# Redesigning a nanobody against a HypC family chaperone

The surface this nanobody covers is mostly β-strand, with adjoining loops and a lysine from a helix, and it mixes charged side chains with small hydrophobic patches. It belongs to a HypC/HybG/HupF family hydrogenase formation chaperone from Mycobacterium sp.

Target sequence: MCLGIPGQVVRMLDGYNDQVALVDVVGEHRKVNVGMLPEETFAPGDWVIIHMGFVVEKTDKAGAEEAMAGLKLMGSGGGEPEGIN

Starting nanobody: QVQLVETGGGLVQAGGSLRLSCAASGRTSSIKRMAWFRQAPGTEREFVALINDEGDTKYADSVKGRFVISRDNDKNMAYLQMNSLKSEDTAIYYCGAAVTESGYLSSDEEAYAYWGQGTQVTVSS

In silico complex, binder last:
């Protein structure tokens, strides 16, 4: 089981040899390393699971929703964001 | 997977009007926001206006009250009505599209994954 935060790829960032994506994580943009999945390609709109600043899994919207639901169930009151524009 | 094509640019006298159009094709159901940016020679690309898939809009201060952005989701079109044009509005206007589902009103250029080729608007005084 992967403990990770779901996000959605905004785009690949220039100047990082395709190793870094800009990812939307509940309305905030983060730079995330994709180098742990060298066989994968990443495009705008792709759903990913992030752990410790790395993409560890490529998924879909349903998988991202499941991951978010799992984080809520595992948290003791965790700091997951509410109210995203 | 999304292609954007701008049309409607041209030469216009100060005080005049133009309407720019941006046609989207490809995976258009993924588009959550469409925006217009512009770039004059020797400057960085600057935000002009955006509209999200809920119809919310945001404008740069320099164009408020003069420009109106609108969107036709059925036709996958975004429009920029530009009124009371000034010489400082002269620029190449670019249409951009963002595909992330988060719904905030981002005017940052980096939030837009897809871009058109641009259309020249020249305002003569």
């Amino acid at each position: 089981m992967c403990l990770g935060i779901p996000g959605q790829v905004v785009r690949m960032l220039d100047g990082y040899n395709d190793q870094v994506a800009l990812v939307d994580v509940v309305g905030e943009h983060r730079k995330v390393n994709v180098g742990m999945l060298p066989e994968e390609t990443f495009a705008p709109g792709d759903w990913v699971i992030i752990h410790m600043g790395f993409v560890v899994e490529k998924t879909d919207k349903a998988g991202a929703e499941e991951a978010m639901a799992g984080l809520k169930l595992m948290g003791s009151g965790g700091g997951e964001p509410e109210g995203i524009n | 997977q999304v292609q954007l094509v701008e049309t409607g640019g041209g030469l216009v006298q100060a005080g005049g009007s133009l309407r720019l159009s941006c046609a989207a094709s490809g995976r258009t159901s993924s588009i959550k926001r469409m925006a217009w940016f512009r770039q004059a020679p020797g400057t960085e690309r600057e935000f002009v206006a955006l509209i999200n898939d809920e119809g919310d809009t945001k404008y740069a201060d320099s164009v408020k009250g003069r420009f109106v952005i609108s969107r036709d989701n059925d036709k996958n079109m975004a429009y920029l009505q530009m009124n009371s044009l000034k010489s400082e509005d002269t620029a190449i206007y670019y249409c951009g599209a963002a595909v992330t589902e988060s719904g905030y009103l981002s005017s940052d250029e980096e939030a837009y994954a897809y871009w058109g080729q641009g259309t020249q608007v020249t305002v003569s005084s």

Residues are numbered sequentially along each chain, without an antibody numbering scheme. The nanobody meets the target through its CDR3 loop, and each step makes a swap in the current lead, the best design so far. All structures and outcomes here are computed predictions; no binding was measured.

## E101S

Can serine replace the binder's E101, which rests against the target's W47, forms a salt bridge with K61 and makes a backbone hydrogen bond to Q8? The swap is predicted to be severely damaging. No reliable complex emerges, perhaps because serine lacks glutamate's reach and charge.

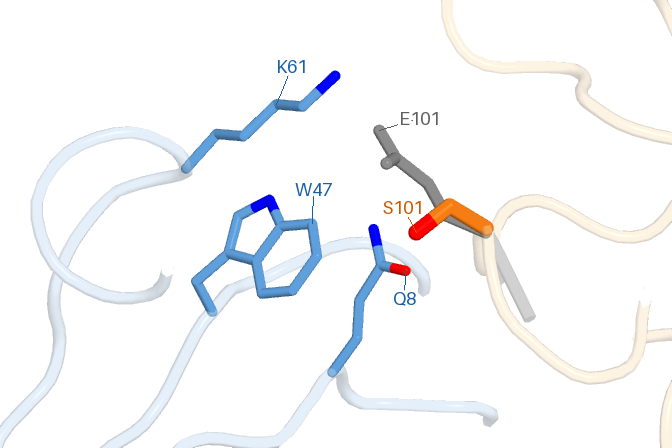
E101S beside target Q8, W47 and K61, with the old side chain gray, the new one orange and target residues blue. Only one of the repeated predictions is pictured each time, with dashes for its possible hydrogen bonds; the text goes by what most predictions agree on, which may be fewer bonds.

## L105Y

What does tyrosine do in place of the binder's L105, which has no consistent target contact? It gives a better predicted binder, which becomes the current lead. Y105 lies against the target's E28 and H29, and that added surface probably helps. Elsewhere, binder E110 gains contact with H29, while binder T100 lets go of target D24.

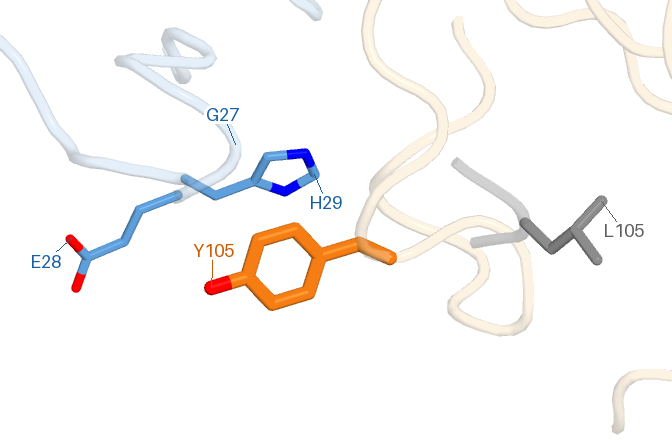
L105Y near target G27, E28 and H29, with the old binder overlaid on the new pose.

## T100P

The binder's T100 now touches the target's Q8 and V10, so how does proline fare there? This is a far poorer predicted binder, with no dependable placement on the target. Proline restricts the backbone and removes its amide hydrogen, which may distort the loop.

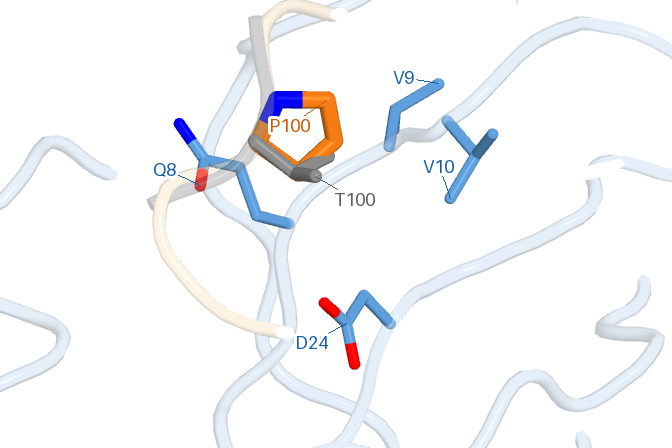
T100P with target Q8, V9, V10 and D24.

## S102G

What happens when the binder's S102, hydrogen-bonded to the target's D24, becomes glycine? The change is predicted to be damaging. G102 still bonds to D24 through the backbone, so the cost may lie in extra loop flexibility.

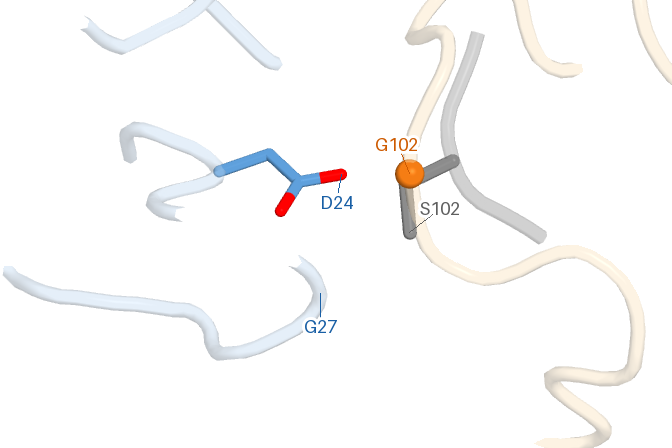
S102G beside target D24 and G27.

## V99I

Does isoleucine suit the spot where the binder's V99 meets the target's P44? The prediction is that it is highly damaging, and the binding geometry becomes uncertain. Isoleucine adds only one carbon, which suggests there is little spare room.

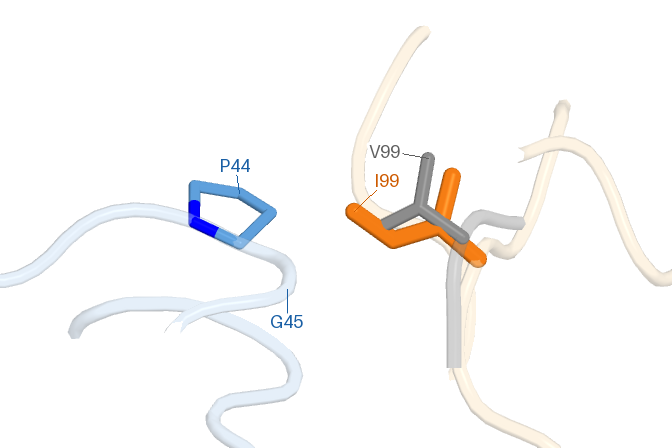
V99I next to target P44 and G45.

## A111L

The binder's A111 only grazes the target's V10 and H29; what would leucine do? It is predicted to be tolerated, and the current lead stays. L111 reaches target D24, G27 and H29, but gains and losses seem to cancel: binder T100 trades target V10 for D24, for example, and binder E110 leaves target L22.

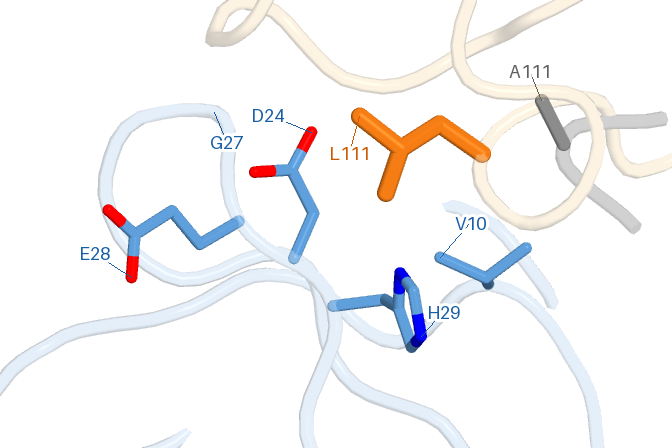
A111L among target V10, D24, G27, E28 and H29.

## Y112F

What if the binder's Y112, which brushes the target's R11, loses its hydroxyl to become phenylalanine? A poorer predicted binder results. F112 has no lasting target contact, although binder T100 and S102 gain interactions. The contacts do not readily explain the decline.

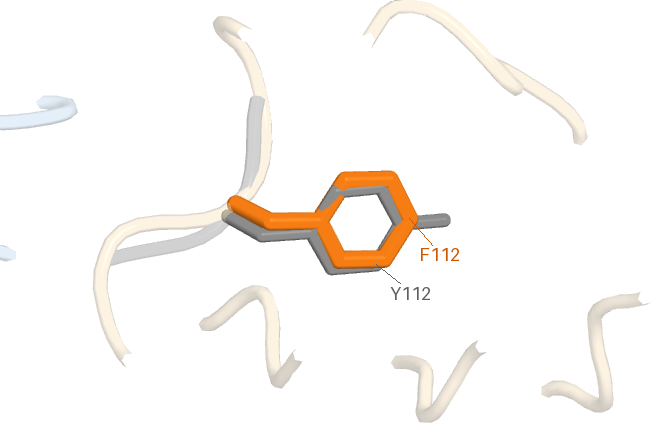
Y112F, with no target residue near enough to draw.

## Y114T

Can threonine stand in for the binder's Y114, which lies against the target's P44? This swap is predicted to be very damaging and leaves no trustworthy pose. Aromatic rings often stack well on proline, and threonine probably cannot supply that surface.

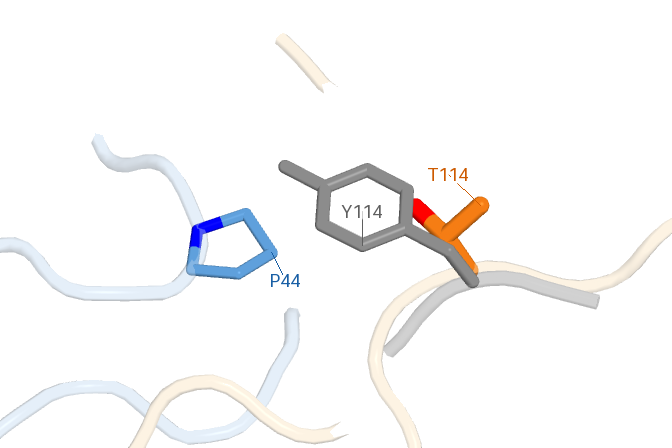
Y114T beside target P44.

## T100I

How does isoleucine compare with the binder's T100 against the target's Q8 and V10? It makes a poorer predicted binder. I100 keeps both contacts and adds D24, but hydrogen bonds from binder S102 to target D24 and from binder E110 to target R11 disappear. A larger nonpolar branch may disturb this polar neighborhood.

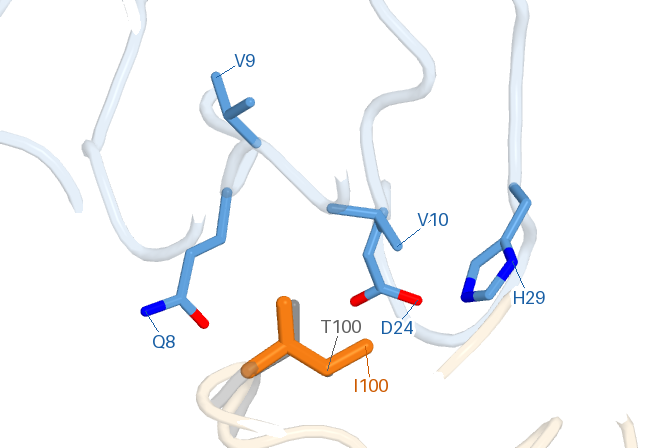
T100I with target Q8, V9, V10, D24 and H29.

## E101S with L105Y

With Y105 present, can serine take over from the binder's E101, which still engages the target's Q8, W47 and K61? It is again predicted to be damaging, though less severely. S101 keeps the backbone bond to Q8 but loses W47 and K61, suggesting that those side-chain contacts matter.

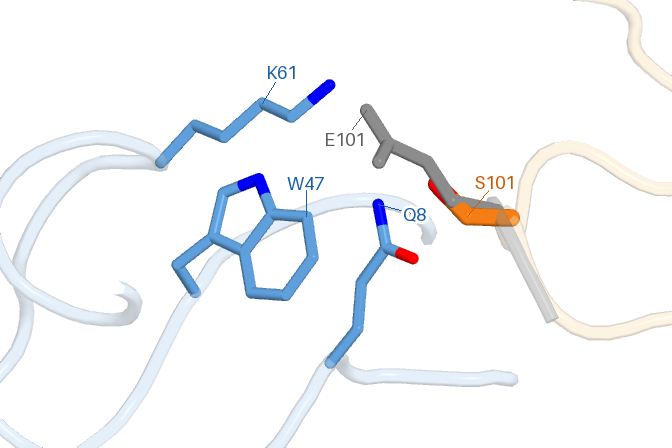
E101S near target Q8, W47 and K61.

## Y114V

What about valine where the binder's Y114 covers the target's P44? The design is a much poorer predicted binder, with no convincing docked arrangement. Hydrophobic character alone seems insufficient without the ring's reach.

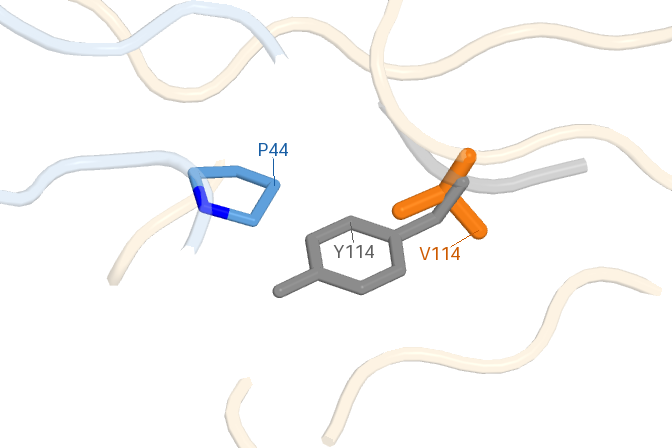
Y114V next to target P44.

## T100Q

Does glutamine fit where the binder's T100 touches the target's Q8 and V10? The swap is predicted to be advantageous and joins L105Y in the current lead. Q100 has the same partners, so the contacts leave the gain unexplained. A flexible polar side chain may suit this site better than proline or a branched one.

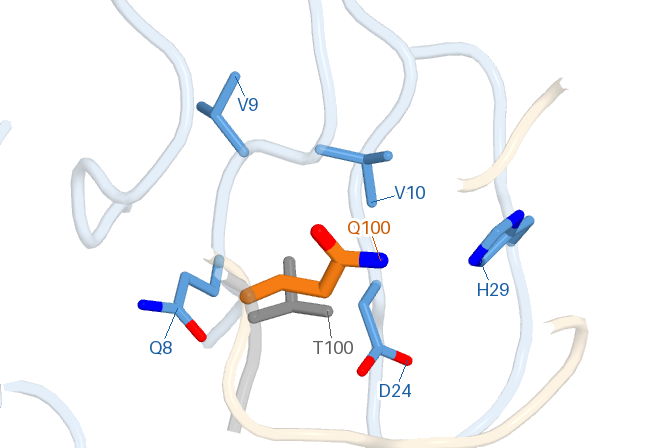
T100Q among target Q8, V9, V10, D24 and H29.

## Y104A

The binder's Y104 leans on the target's G27; what follows from trimming it to alanine? The result is a better predicted binder, carried forward as the current lead. A104 still touches G27, so the ring may have been unhelpful bulk.

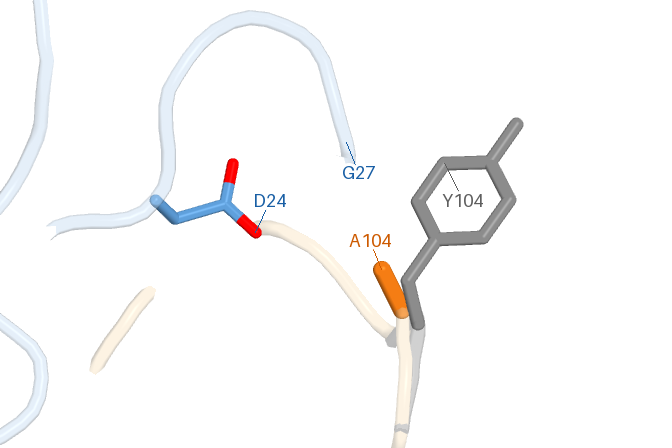
Y104A beside target D24 and G27.

## A113V

Can the binder's A113, which sits against the target's P44, grow into valine? Doing so is predicted to be strongly damaging. V113 still touches P44, but binder Y114 no longer does, suggesting that valine crowds out its neighbor.

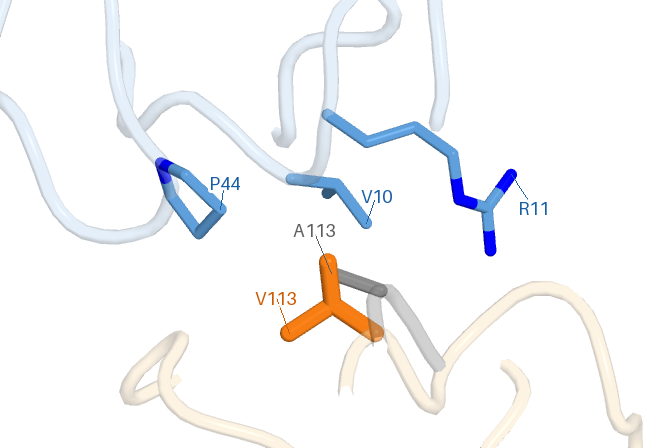
A113V with target V10, R11 and P44.

## S102A

What if alanine replaces the binder's S102, the hydrogen-bond partner of target D24? The swap is predicted to be tolerated, but is not kept. A102 only skims D24, so the bond appears dispensable.

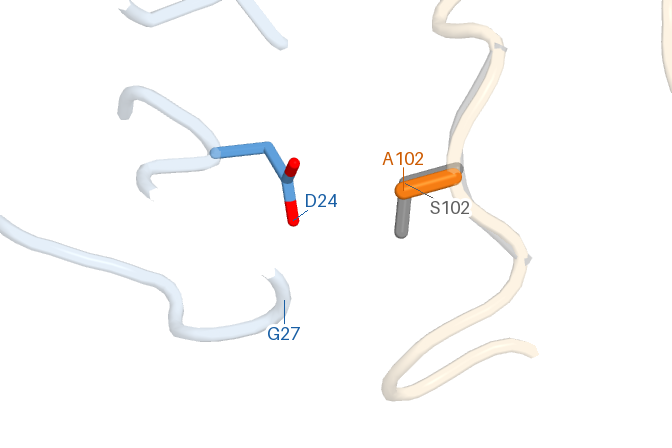
S102A near target D24 and G27.

## A104N

How does asparagine behave where the binder's A104 meets the target's G27? It is a comparable predicted binder, and the current lead keeps alanine. N104 hydrogen-bonds to the G27 backbone, and binder Y105 to target E28. These bonds may merely repay the cost of displacing water.

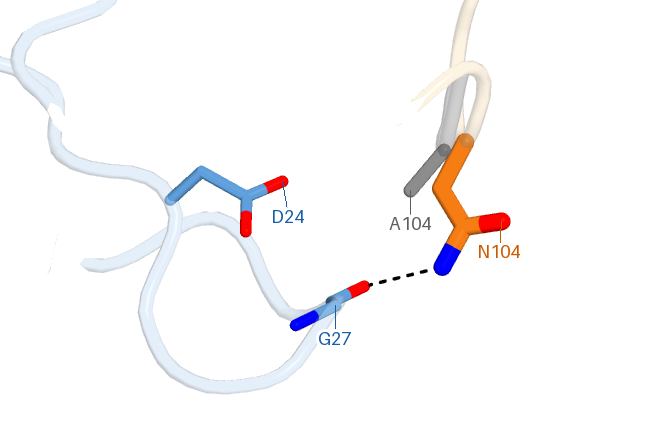
A104N beside target D24 and G27.

## Y114V with T100Q, Y104A and L105Y

In this altered loop, can valine replace the binder's Y114 on the target's P44? It is predicted to be damaging, though less than before. V114 has no stable target contact, probably because it is too short.

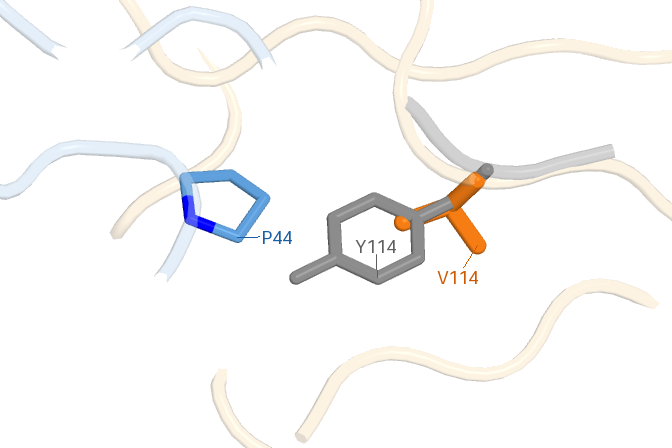
Y114V shown with target P44.

## S102H

What does histidine make of the site where the binder's S102 bonds to the target's D24? It is predicted to be tolerated, leaving the current lead unchanged. H102 rests against target D24 and G27, perhaps offsetting the lost bond and binder E110's lost packing with target H29.

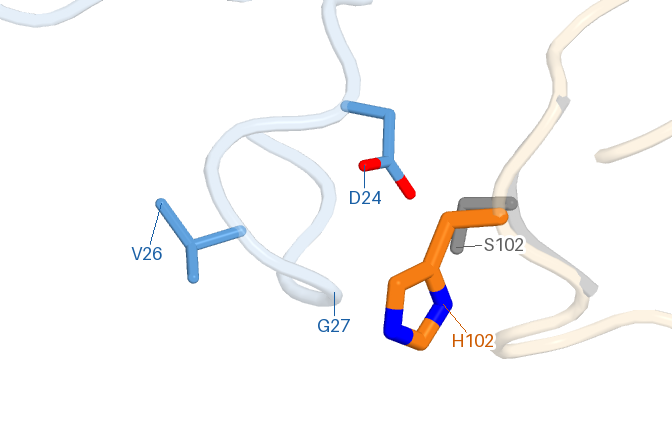
S102H among target D24, V26 and G27.

## A104I

Does isoleucine suit the contact between the binder's A104 and the target's G27? It yields a poorer predicted binder. I104 still touches only G27, so, as with tyrosine, hydrophobic bulk may be a burden here.

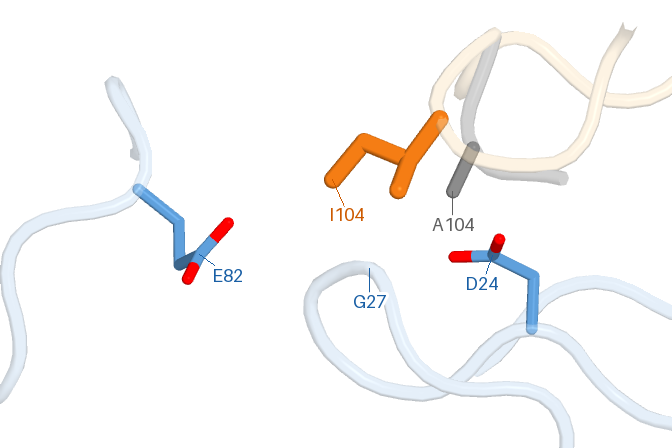
A104I with target D24, G27 and E82.

## The design with T100Q, Y104A and L105Y

The best design overall carries these three swaps. It is a far better predicted binder than the start, with a confidently modelled interface.

Final sequence: QVQLVETGGGLVQAGGSLRLSCAASGRTSSIKRMAWFRQAPGTEREFVALINDEGDTKYADSVKGRFVISRDNDKNMAYLQMNSLKSEDTAIYYCGAAVQESGAYSSDEEAYAYWGQGTQVTVSS

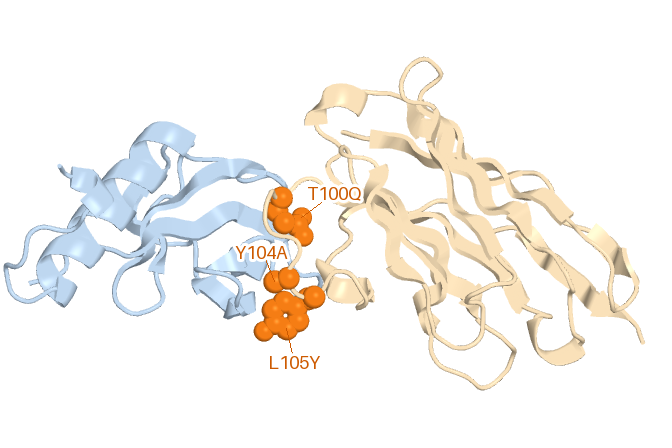
The whole final complex, with the target pale blue, the binder pale orange and the T100Q, Y104A and L105Y side chains as orange spheres.

## What this target wants from a binder

The predictions favor a close fit around the target's P44, made by binder V99, a small A113 and an aromatic Y114. They also favor glutamate at binder position 101, long enough to lie against target W47 and charged to pair with K61. Binder E110, never varied, contacts target R11, L22 and H29.

Along the strands, the preferred binder residues are glutamine at 100, against target Q8 and V10, and tyrosine at 105, against target E28 and H29. Binder position 104, facing target G27, does best with a compact residue such as alanine or asparagine. Position 102 accepts serine, alanine or histidine, and 111 accepts alanine or leucine.

On the binder, the predictions argue against enlarging 99 or 113, shortening 101 or 114, proline or isoleucine at 100, glycine at 102, hydrophobic bulk at 104 and removing the hydroxyl of Y112.